# Interface variants of a minibinder against the flagellar rod protein FlgF

The starting design is a 94-residue minibinder that lays its first two helices against a mostly helical surface of FlgF, a flagellar basal-body rod protein from Rhodospirillales. All structures and binding outcomes here are computed predictions, with no experimental measurement behind them.

Target sequence: MENQLYIGLSRQMALRRQLDVVANNVANMNTAGFRGERTLFEAAMEAGGRKPTDRIAFTIDRATYTDLRPGALTETGNPYDVALDGDGFLAVQTPDGVRYTRDGRLRRDADGTLVGPNGYPVLDDGRRPIVIPSESSKISIGSDGLLSADGTVVSRIAVFRFDTPQALKQTGDLLFDPPAGLEPRPAPDTRLVEGKTERSNVQGIVEIGRMMDLTRDYQAVTRMVDDGQDLLRSAINRLGKSS

Starting design: SRNRRRYRHMRLIAEAAVEALAELGQDYPGDERYYRMLAQLTQALLDAPGLPDDQRRRFVREAVEQYDRRPPRDPDEVDRVVDGFAARIRAAAA

Computed backbone of the complex, before any changes:
């Protein structure tokens, strides 16, 4: 009984993590520059033929990682939209520090500052915000990041890459936060493509099917765990009532 | 945060759909038209972040029940059905 309850709890935790990942992917399947997350979990003891009497009772999803495959590029015709062709990231300044993004839906704010969709300033190659002259009517973004306003160079949009991009953590505002010790490096091989955005790499219909399957499994296991806990509570109450 | 709210809403949508299918005795495994409907309905619901949870559940349940009664014949009919729900969702969220 206790071994079966531990197996159910372990399975419930693994399913919960898979559900969290899939739900996040579905919620962002139309989010420009979004990279789907995947789970890695050690189910090898259950699937690999090891005897169940050892440690099979505990399968724990140990890792999530970002699927870094590029999304499709879509023409928008908006000169403030930019897509990244290559493995680099744009940098933005947030109240919590510099963060990184693949979402190139840029705009000019009321002060003339070039910002991302969340309103955070986009950084140049000197790691400074970019201010576009207020009277400018036409901008262009070159493939090397060079930003011009009415034919006059304003600044160069910075593009960074990371040696182990799988270690990046996607934050709640859909930006990437490198852990301590993972330093951004210039990404000279990444080109900027003006007038395009990068779609999410999430295949929505596939993720929805996965979500439905996982939800059914999670509910079934949750019911089994609840039943086992009720049985354990009943046994404890009977022991407490014995004279 | 926005990500925690979106996750909570996604979980609510999926749970309502699974519960509605279970009550109908249906599953629709590999049914691309059903999954297309649910994906588009999900988008419409996420675009209305102020909609109360009970109304989200009701829209999901209604859409699943309507699908069971009269499955759309093709993807264009799926889109038209979802457009009808999206208009009602927007109106309820106003």
């Amino acid at each position: 009984m206790e071994n079966q309850l531990y197996i159910g709890l372990s399975r419930q935790m693994a399913l919960r993590r898979q559900l969290d990942v899939v739900a996040n992917n579905v919620a962002n399947m139309n989010t420009a520059g979004f990279r789907g997350e995947r789970t890695l979990f050690e189910a090898a003891m259950e699937a690999g033929g090891r005897k169940p009497t050892d440690r099979i009772a505990f399968t724990i999803d140990r890792a999530t990682y970002t699927d870094l495959r590029p999304g499709a590029l879509t023409e928008t015709g908006n000169p403030y939209d930019v897509a990244l062709d290559g493995d680099g990231f744009l940098a933005v300044q947030t109240p919590d520090g510099v963060r990184y993004t693949r979402d190139g839906r840029l705009r000019r704010d009321a002060d003339g500052t070039l910002v991302g969709p969340n309103g955070y300033p986009v950084l140049d190659d000197g790691r400074r915000p970019i201010v576009i002259p207020s009277e400018s009517s036409k901008i262009s973004i070159g493939s090397d990041g060079l930003l011009s306003a009415d034919g006059t160079v304003v600044s160069r949009i910075a593009v960074f890459r990371f040696d182990t991009p799988q270690a990046l953590k996607q934050t709640g505002d859909l930006l990437f936060d490198p852990p301590a010790g993972l330093e951004p490096r210039p990404a000279p091989d990444t080109r900027l493509v003006e007038g395009k955005t990068e779609r999410s790499n999430v295949q929505g219909i596939v993720e929805i099917g996965r979500m439905m399957d996982l939800t059914r499994d999670y509910q079934a296991v949750t019911r089994m765990v609840d039943d086992g806990q009720d049985l354990l509570r009943s046994a404890i109450n009977r022991l407490g009532k014995s004279s | 945060s926005r990500n925690r709210r979106r996750y909570r809403h996604m979980r609510l949508i999926a749970e309502a759909a699974v519960e509605a299918l279970a009550e109908l005795g249906q599953d629709y495994p590999g049914d691309e038209r059903y999954y297309r409907m649910l994906a588009q309905l999900t988008q419409a619901l996420l675009d209305a972040p102020g909609l109360p949870d009970d109304q989200r559940r009701r829209f999901v349940r209604e859409a699943v029940e309507q699908y069971d009664r009269r499955p759309p014949r093709d993807p264009d009919e799926v889109d038209r059905v979802v457009d009808g729900f999206a208009a009602r969702i927007r109106a309820a969220a106003a």

Binder helix 1 spans two segments of the target. Its Arg6 and Tyr7 hydrogen-bond to the target's Ala27 backbone and Asp20, respectively, while its Met10 lies among target Ala23, Val26, Ala27 and Met211. Farther along, binder Ala14, Ala17 and Val18 cover a patch formed by target Met211, Met212, Thr215 and Arg216. In the following loop, binder Asp27 forms a salt bridge with target Arg216. Helix 2 sets Tyr35, Leu38 and Ala39 against the hydrophobic surface around target Ile208, and its Gln43 hydrogen-bonds to target Asn30.

Each variant carries one swap and is compared with its parent, the best design up to that point.

## The connecting loop

The P29R variant is predicted to bind the target far better than the starting design. Binder Pro29 has no stable contact with FlgF, whereas Arg29 forms a salt bridge with target Asp213. Binder Asp27 trades its salt bridge to target Arg216 for a backbone hydrogen bond, and binder Arg36 comes to rest against target Ile205. The new charge pair plausibly outweighs any repulsion from target Arg216, which also lies near Arg29, and removing the proline may help the loop adjust. P29R is carried forward.

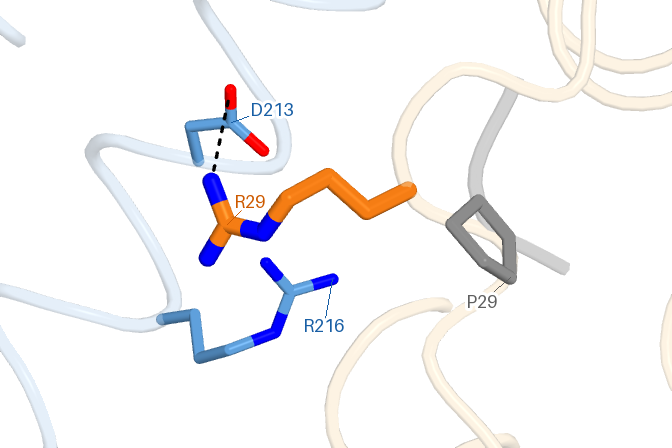
The P29R swap beside target Asp213 and Arg216, with the old side chain in gray, the new one in orange and target residues in blue. Here and below, any dashes link polar atoms that lie close in one sampled model; a bond that most other predictions lack is treated as absent in the text.

## The contact faces of helices 1 and 2

The Y7V variant is expected to bind more avidly than the parent. Binder Tyr7 hydrogen-bonds to target Asp20 and lies against both Asp20 and Ala23, while the smaller valine touches target Asn24 instead. Binder Arg11 loses contact with target Leu19, and the backbone hydrogen bond between binder Asp27 and target Arg216 disappears. These losses do not explain a gain, but the ring may be too bulky to sit comfortably against the target helix. Y7V joins P29R in the parent.

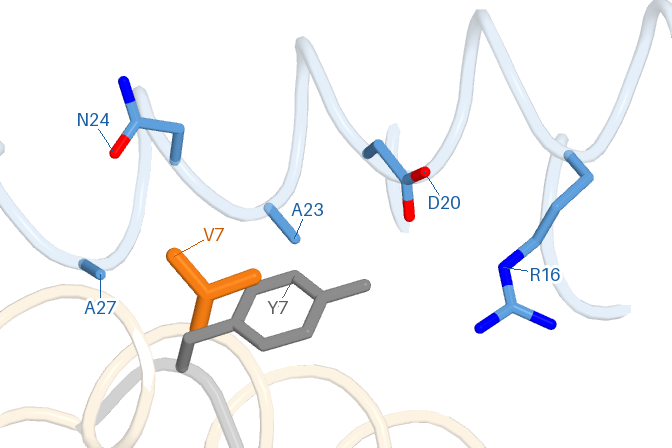
The Y7V swap with target Arg16, Asp20, Ala23, Asn24 and Ala27.

The Y35N variant is essentially no different from the parent in predicted binding. In helix 2, asparagine keeps the tyrosine's contacts with target Ile205 and Ile208 but does not reach Gly209. Binder Ala39 gains contact with target Ile208, which may offset the loss of the ring. The parent keeps Tyr35.

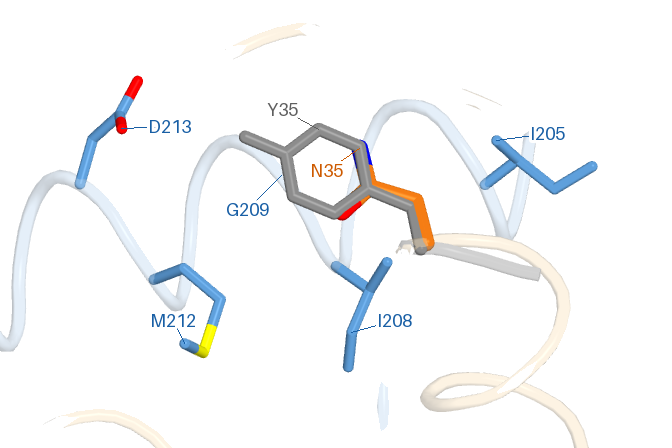
The Y35N swap with target Ile205, Ile208, Gly209, Met212 and Asp213.

Following A17S, the modelled complex shows roughly unchanged binding. Ala17, in binder helix 1, only grazes target Met212, and serine meets it more fully. Binder Asp27 regains its backbone hydrogen bond to target Arg216, and binder Ala39 touches target Ile208. The added contacts bring no clear benefit, perhaps because a hydroxyl gains little beside a nonpolar methionine. Ala17 stays.

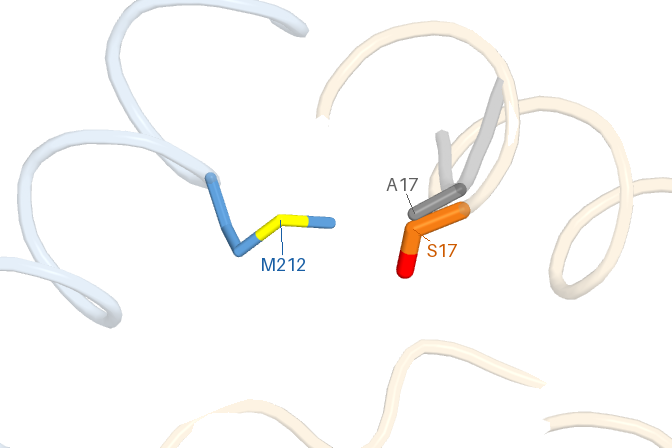
The A17S swap next to target Met212.

The R6F variant binds far worse than the parent, according to the prediction. Near the start of helix 1, binder Arg6 donates a hydrogen bond to the backbone of target Ala27. Phenylalanine leans on the same residue but has no donor, and binder Gln43 also loses contact with target Asn30. Nonpolar contact appears to be a poor substitute for this polar anchor, and Arg6 is retained.

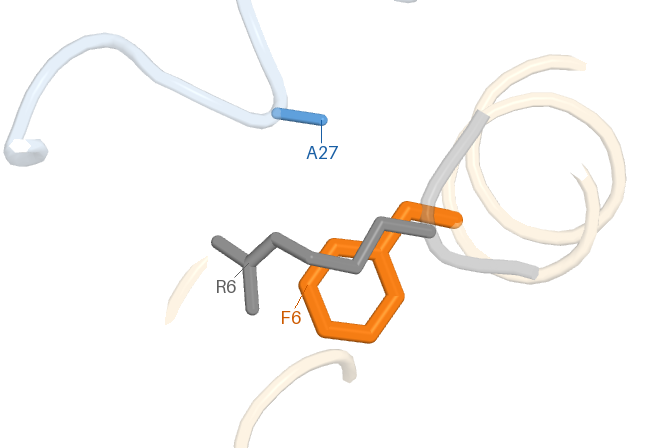
The R6F swap next to target Ala27.

## Polar positions in the loop and helix 2

The Q26K variant is expected to bind about as well as the parent. Neither glutamine nor lysine makes a lasting target contact from this loop position, so the added positive charge seems to have no partner within reach. The swap is not kept.

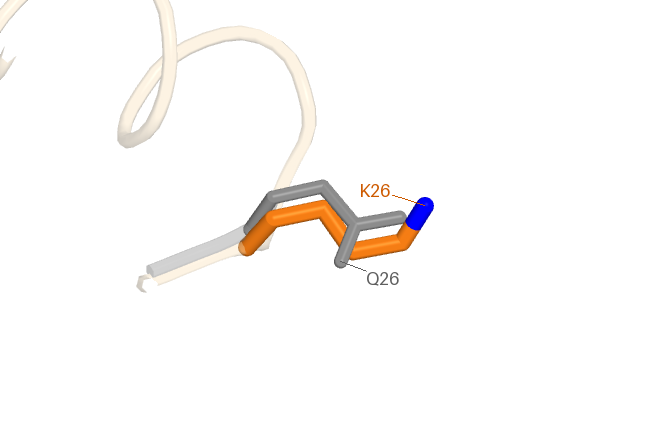
The Q26K swap, with no target residue near enough to be drawn.

The Q43E variant is comparable to the parent in computed binding. In the parent, Gln43 of helix 2 rests against Asn30 in a target loop. Glutamate preserves that contact and adds a hydrogen bond to it, while binder Tyr35 loses contact with target Ile205. The gain and loss may cancel, and Gln43 remains.

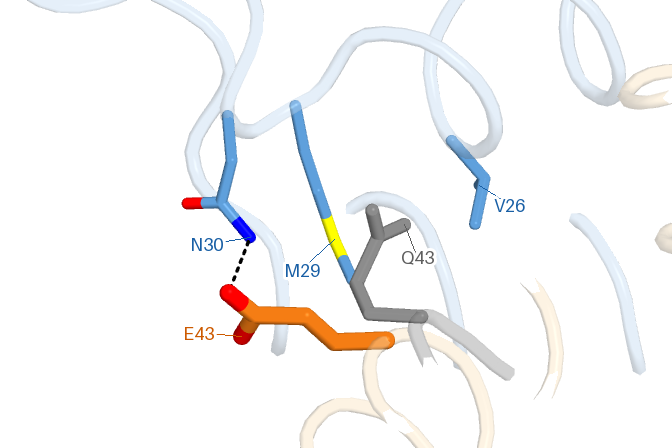
The Q43E swap with target Val26, Met29 and Asn30.

## Along helix 1

Following V7H, the modelled complex shows impaired binding. Where binder Val7 touches target Asn24, histidine lies against target Asp20 and Ala23 and hydrogen-bonds to the Asp20 backbone. Binder Arg11 again meets target Leu19, and the backbone hydrogen bond from binder Asp27 to target Arg216 returns. The arrangement resembles that of tyrosine, which also ranks below valine, suggesting that a ring here costs more than its hydrogen bond repays. Val7 stays.

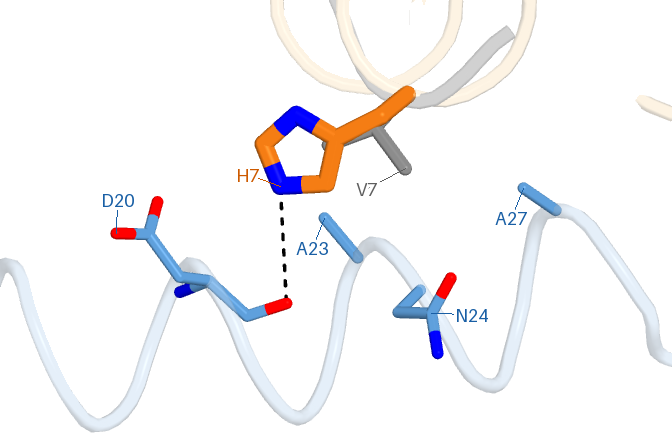
The V7H swap with target Asp20, Ala23, Asn24 and Ala27.

The N3H variant is predicted to bind worse than the parent. In the parent, binder Asn3 hydrogen-bonds to target Asn24 and Asn28, but histidine keeps only the bond to Asn24. A compact amide, able to donate and accept hydrogen bonds at once, probably suits the spacing of these target residues better than a ring does. Asn3 is retained.

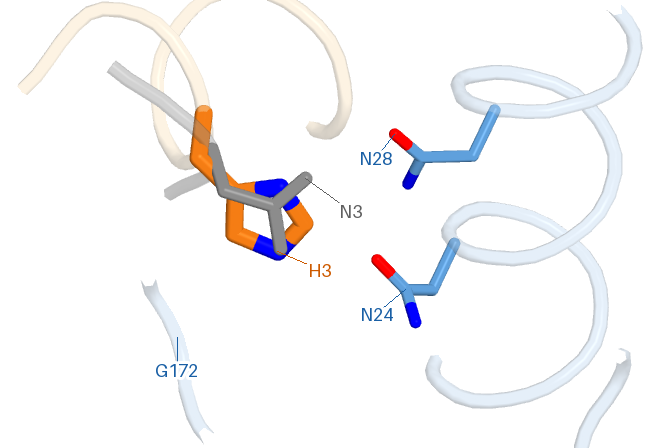
The N3H swap with target Asn24, Asn28 and Gly172.

The V7W variant is expected to bind far less avidly than the parent. Tryptophan gives up the valine's contact with target Asn24 for contacts with Asp20 and Ala23. Binder Asn3 loses its hydrogen bonds to target Asn24 and Asn28, and binder Met10 separates from target Ala23. The large indole may wedge this end of helix 1 away from FlgF, consistent with the weaker showing of tyrosine and histidine relative to valine. The parent is unchanged.

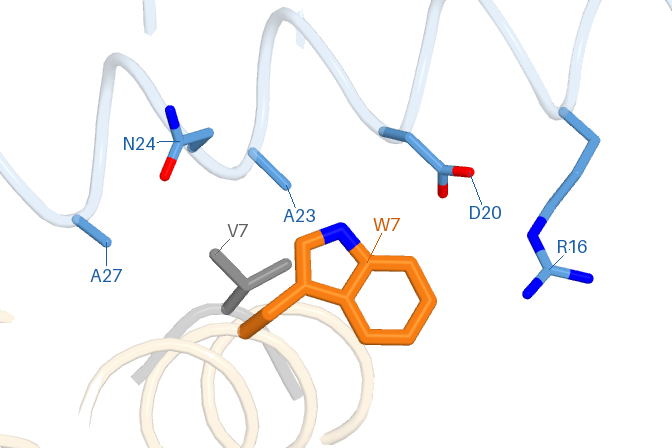
The V7W swap with target Arg16, Asp20, Ala23, Asn24 and Ala27.

The M10A variant is predicted to be a stronger binder than the parent. Binder Met10 presses against target Ala23, Val26 and Met211, whereas alanine only brushes these residues and Ala27. New contacts appear elsewhere, as binder Arg6, Arg11 and Thr42 settle against target Ala27, Ala23 and Met29, respectively. Removing the long side chain may let both helices seat more closely. M10A is carried forward with Y7V and P29R.

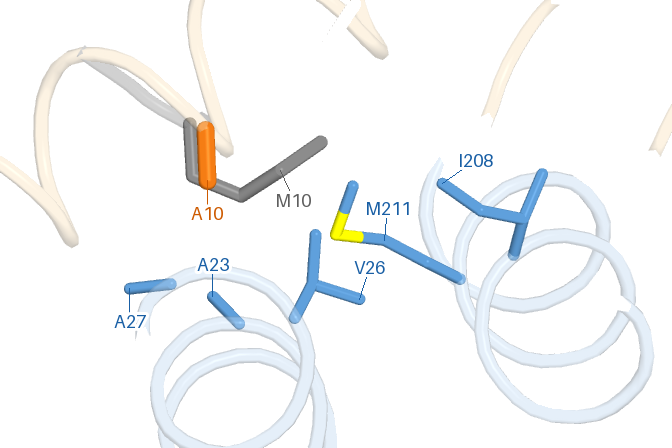
The M10A swap with target Ala23, Val26, Ala27, Ile208 and Met211.

Following V18L, computed binding is about the same as in the parent. Both side chains contact target Met212, Thr215 and Arg216. This part of the interface seems to have room for the larger leucine without rewarding it, and Val18 stays.

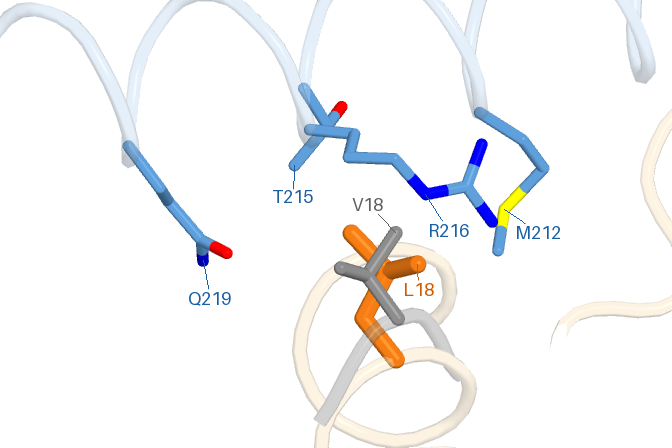
The V18L swap with target Met212, Thr215, Arg216 and Gln219.

The R6Y variant binds worse than the parent in the prediction. Binder Arg6 now lies against target Ala27 as well as hydrogen-bonding to its backbone. Tyrosine makes only glancing contact and forms no such bond despite its hydroxyl. Together with R6F, this suggests that the site needs a donor on a long, flexible side chain. Arg6 is kept.

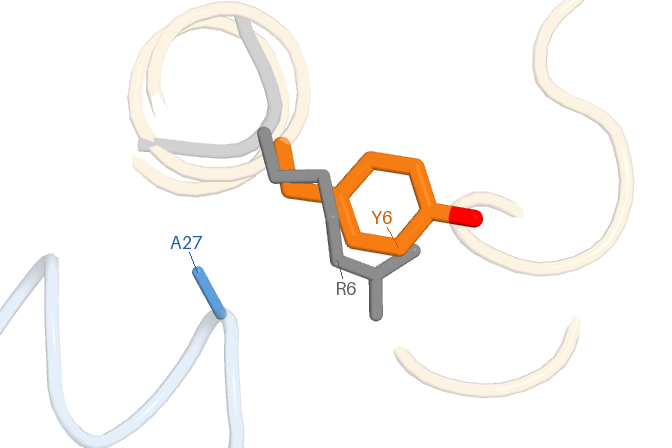
The R6Y swap next to target Ala27.

## The loop and the start of helix 2

The D27Y variant is expected to bind about as avidly as the parent. Binder Asp27 has only marginal contact with target Arg216, while tyrosine lies against it and forms a hydrogen bond. Binder Arg29 is also no longer close to that positive charge. These changes look favorable, so the contacts do not explain the lack of improvement. Asp27 remains.

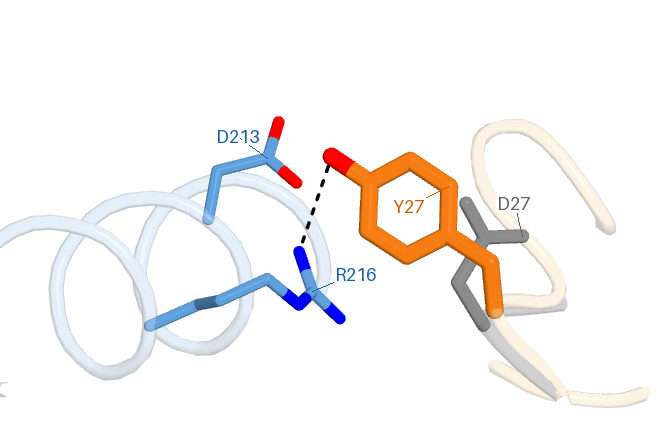
The D27Y swap with target Asp213 and Arg216.

The E32P variant is much like the parent in predicted binding. Binder Glu32 rests on target Ile205, which proline scarcely reaches. That contact appears to contribute little, and proline is often tolerated in the first turn of a helix. The swap is not adopted.

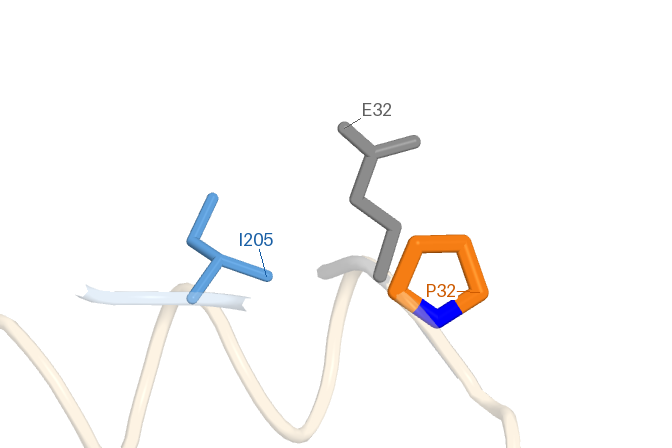
The E32P swap next to target Ile205.

## The whole interface

The best design overall is Y7V/M10A/P29R. It is predicted to bind far better than the starting design, and its interface is modelled with confidence.

Final design: SRNRRRVRHARLIAEAAVEALAELGQDYRGDERYYRMLAQLTQALLDAPGLPDDQRRRFVREAVEQYDRRPPRDPDEVDRVVDGFAARIRAAAA

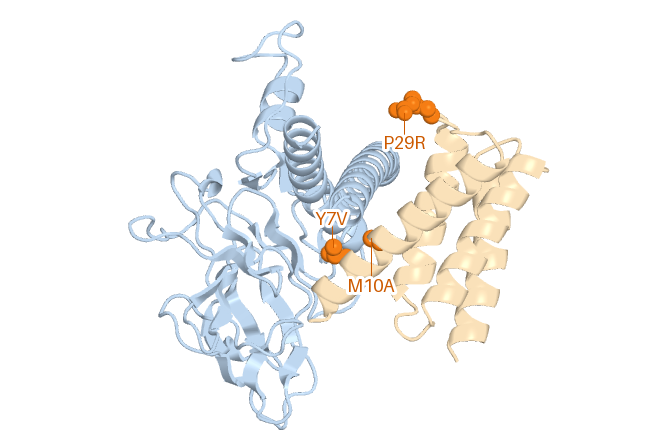
The final complex, with the target in pale blue, the binder in pale orange and the side chains changed by Y7V/M10A/P29R as orange spheres.

The predictions favor a binder with small side chains where helix 1 crosses target Ala23 and Asn24. At binder position 7, valine outperforms tyrosine, histidine and tryptophan, and at position 10, alanine outperforms methionine. Polar anchors surround this close approach. An amide at binder position 3 bridges target Asn24 and Asn28, and an arginine at position 6 reaches the backbone of target Ala27. In the final model, binder Arg11 also pairs with target Asp20, although no variant tests it. In the loop, the predictions strongly favor arginine over proline at binder position 29, where it pairs with target Asp213.

The largely hydrophobic surface of target Ile205, Ile208, Met211, Met212 and Thr215 is covered mainly by binder Ala14, Ala17, Val18, Tyr35 and Leu38. The swaps tried at binder positions 17, 18 and 35 make little difference, as do those at 26, 27, 32 and 43. The changes to avoid are aromatic rings at binder positions 3, 6 and 7, which are predicted to weaken binding even when they add contacts of their own.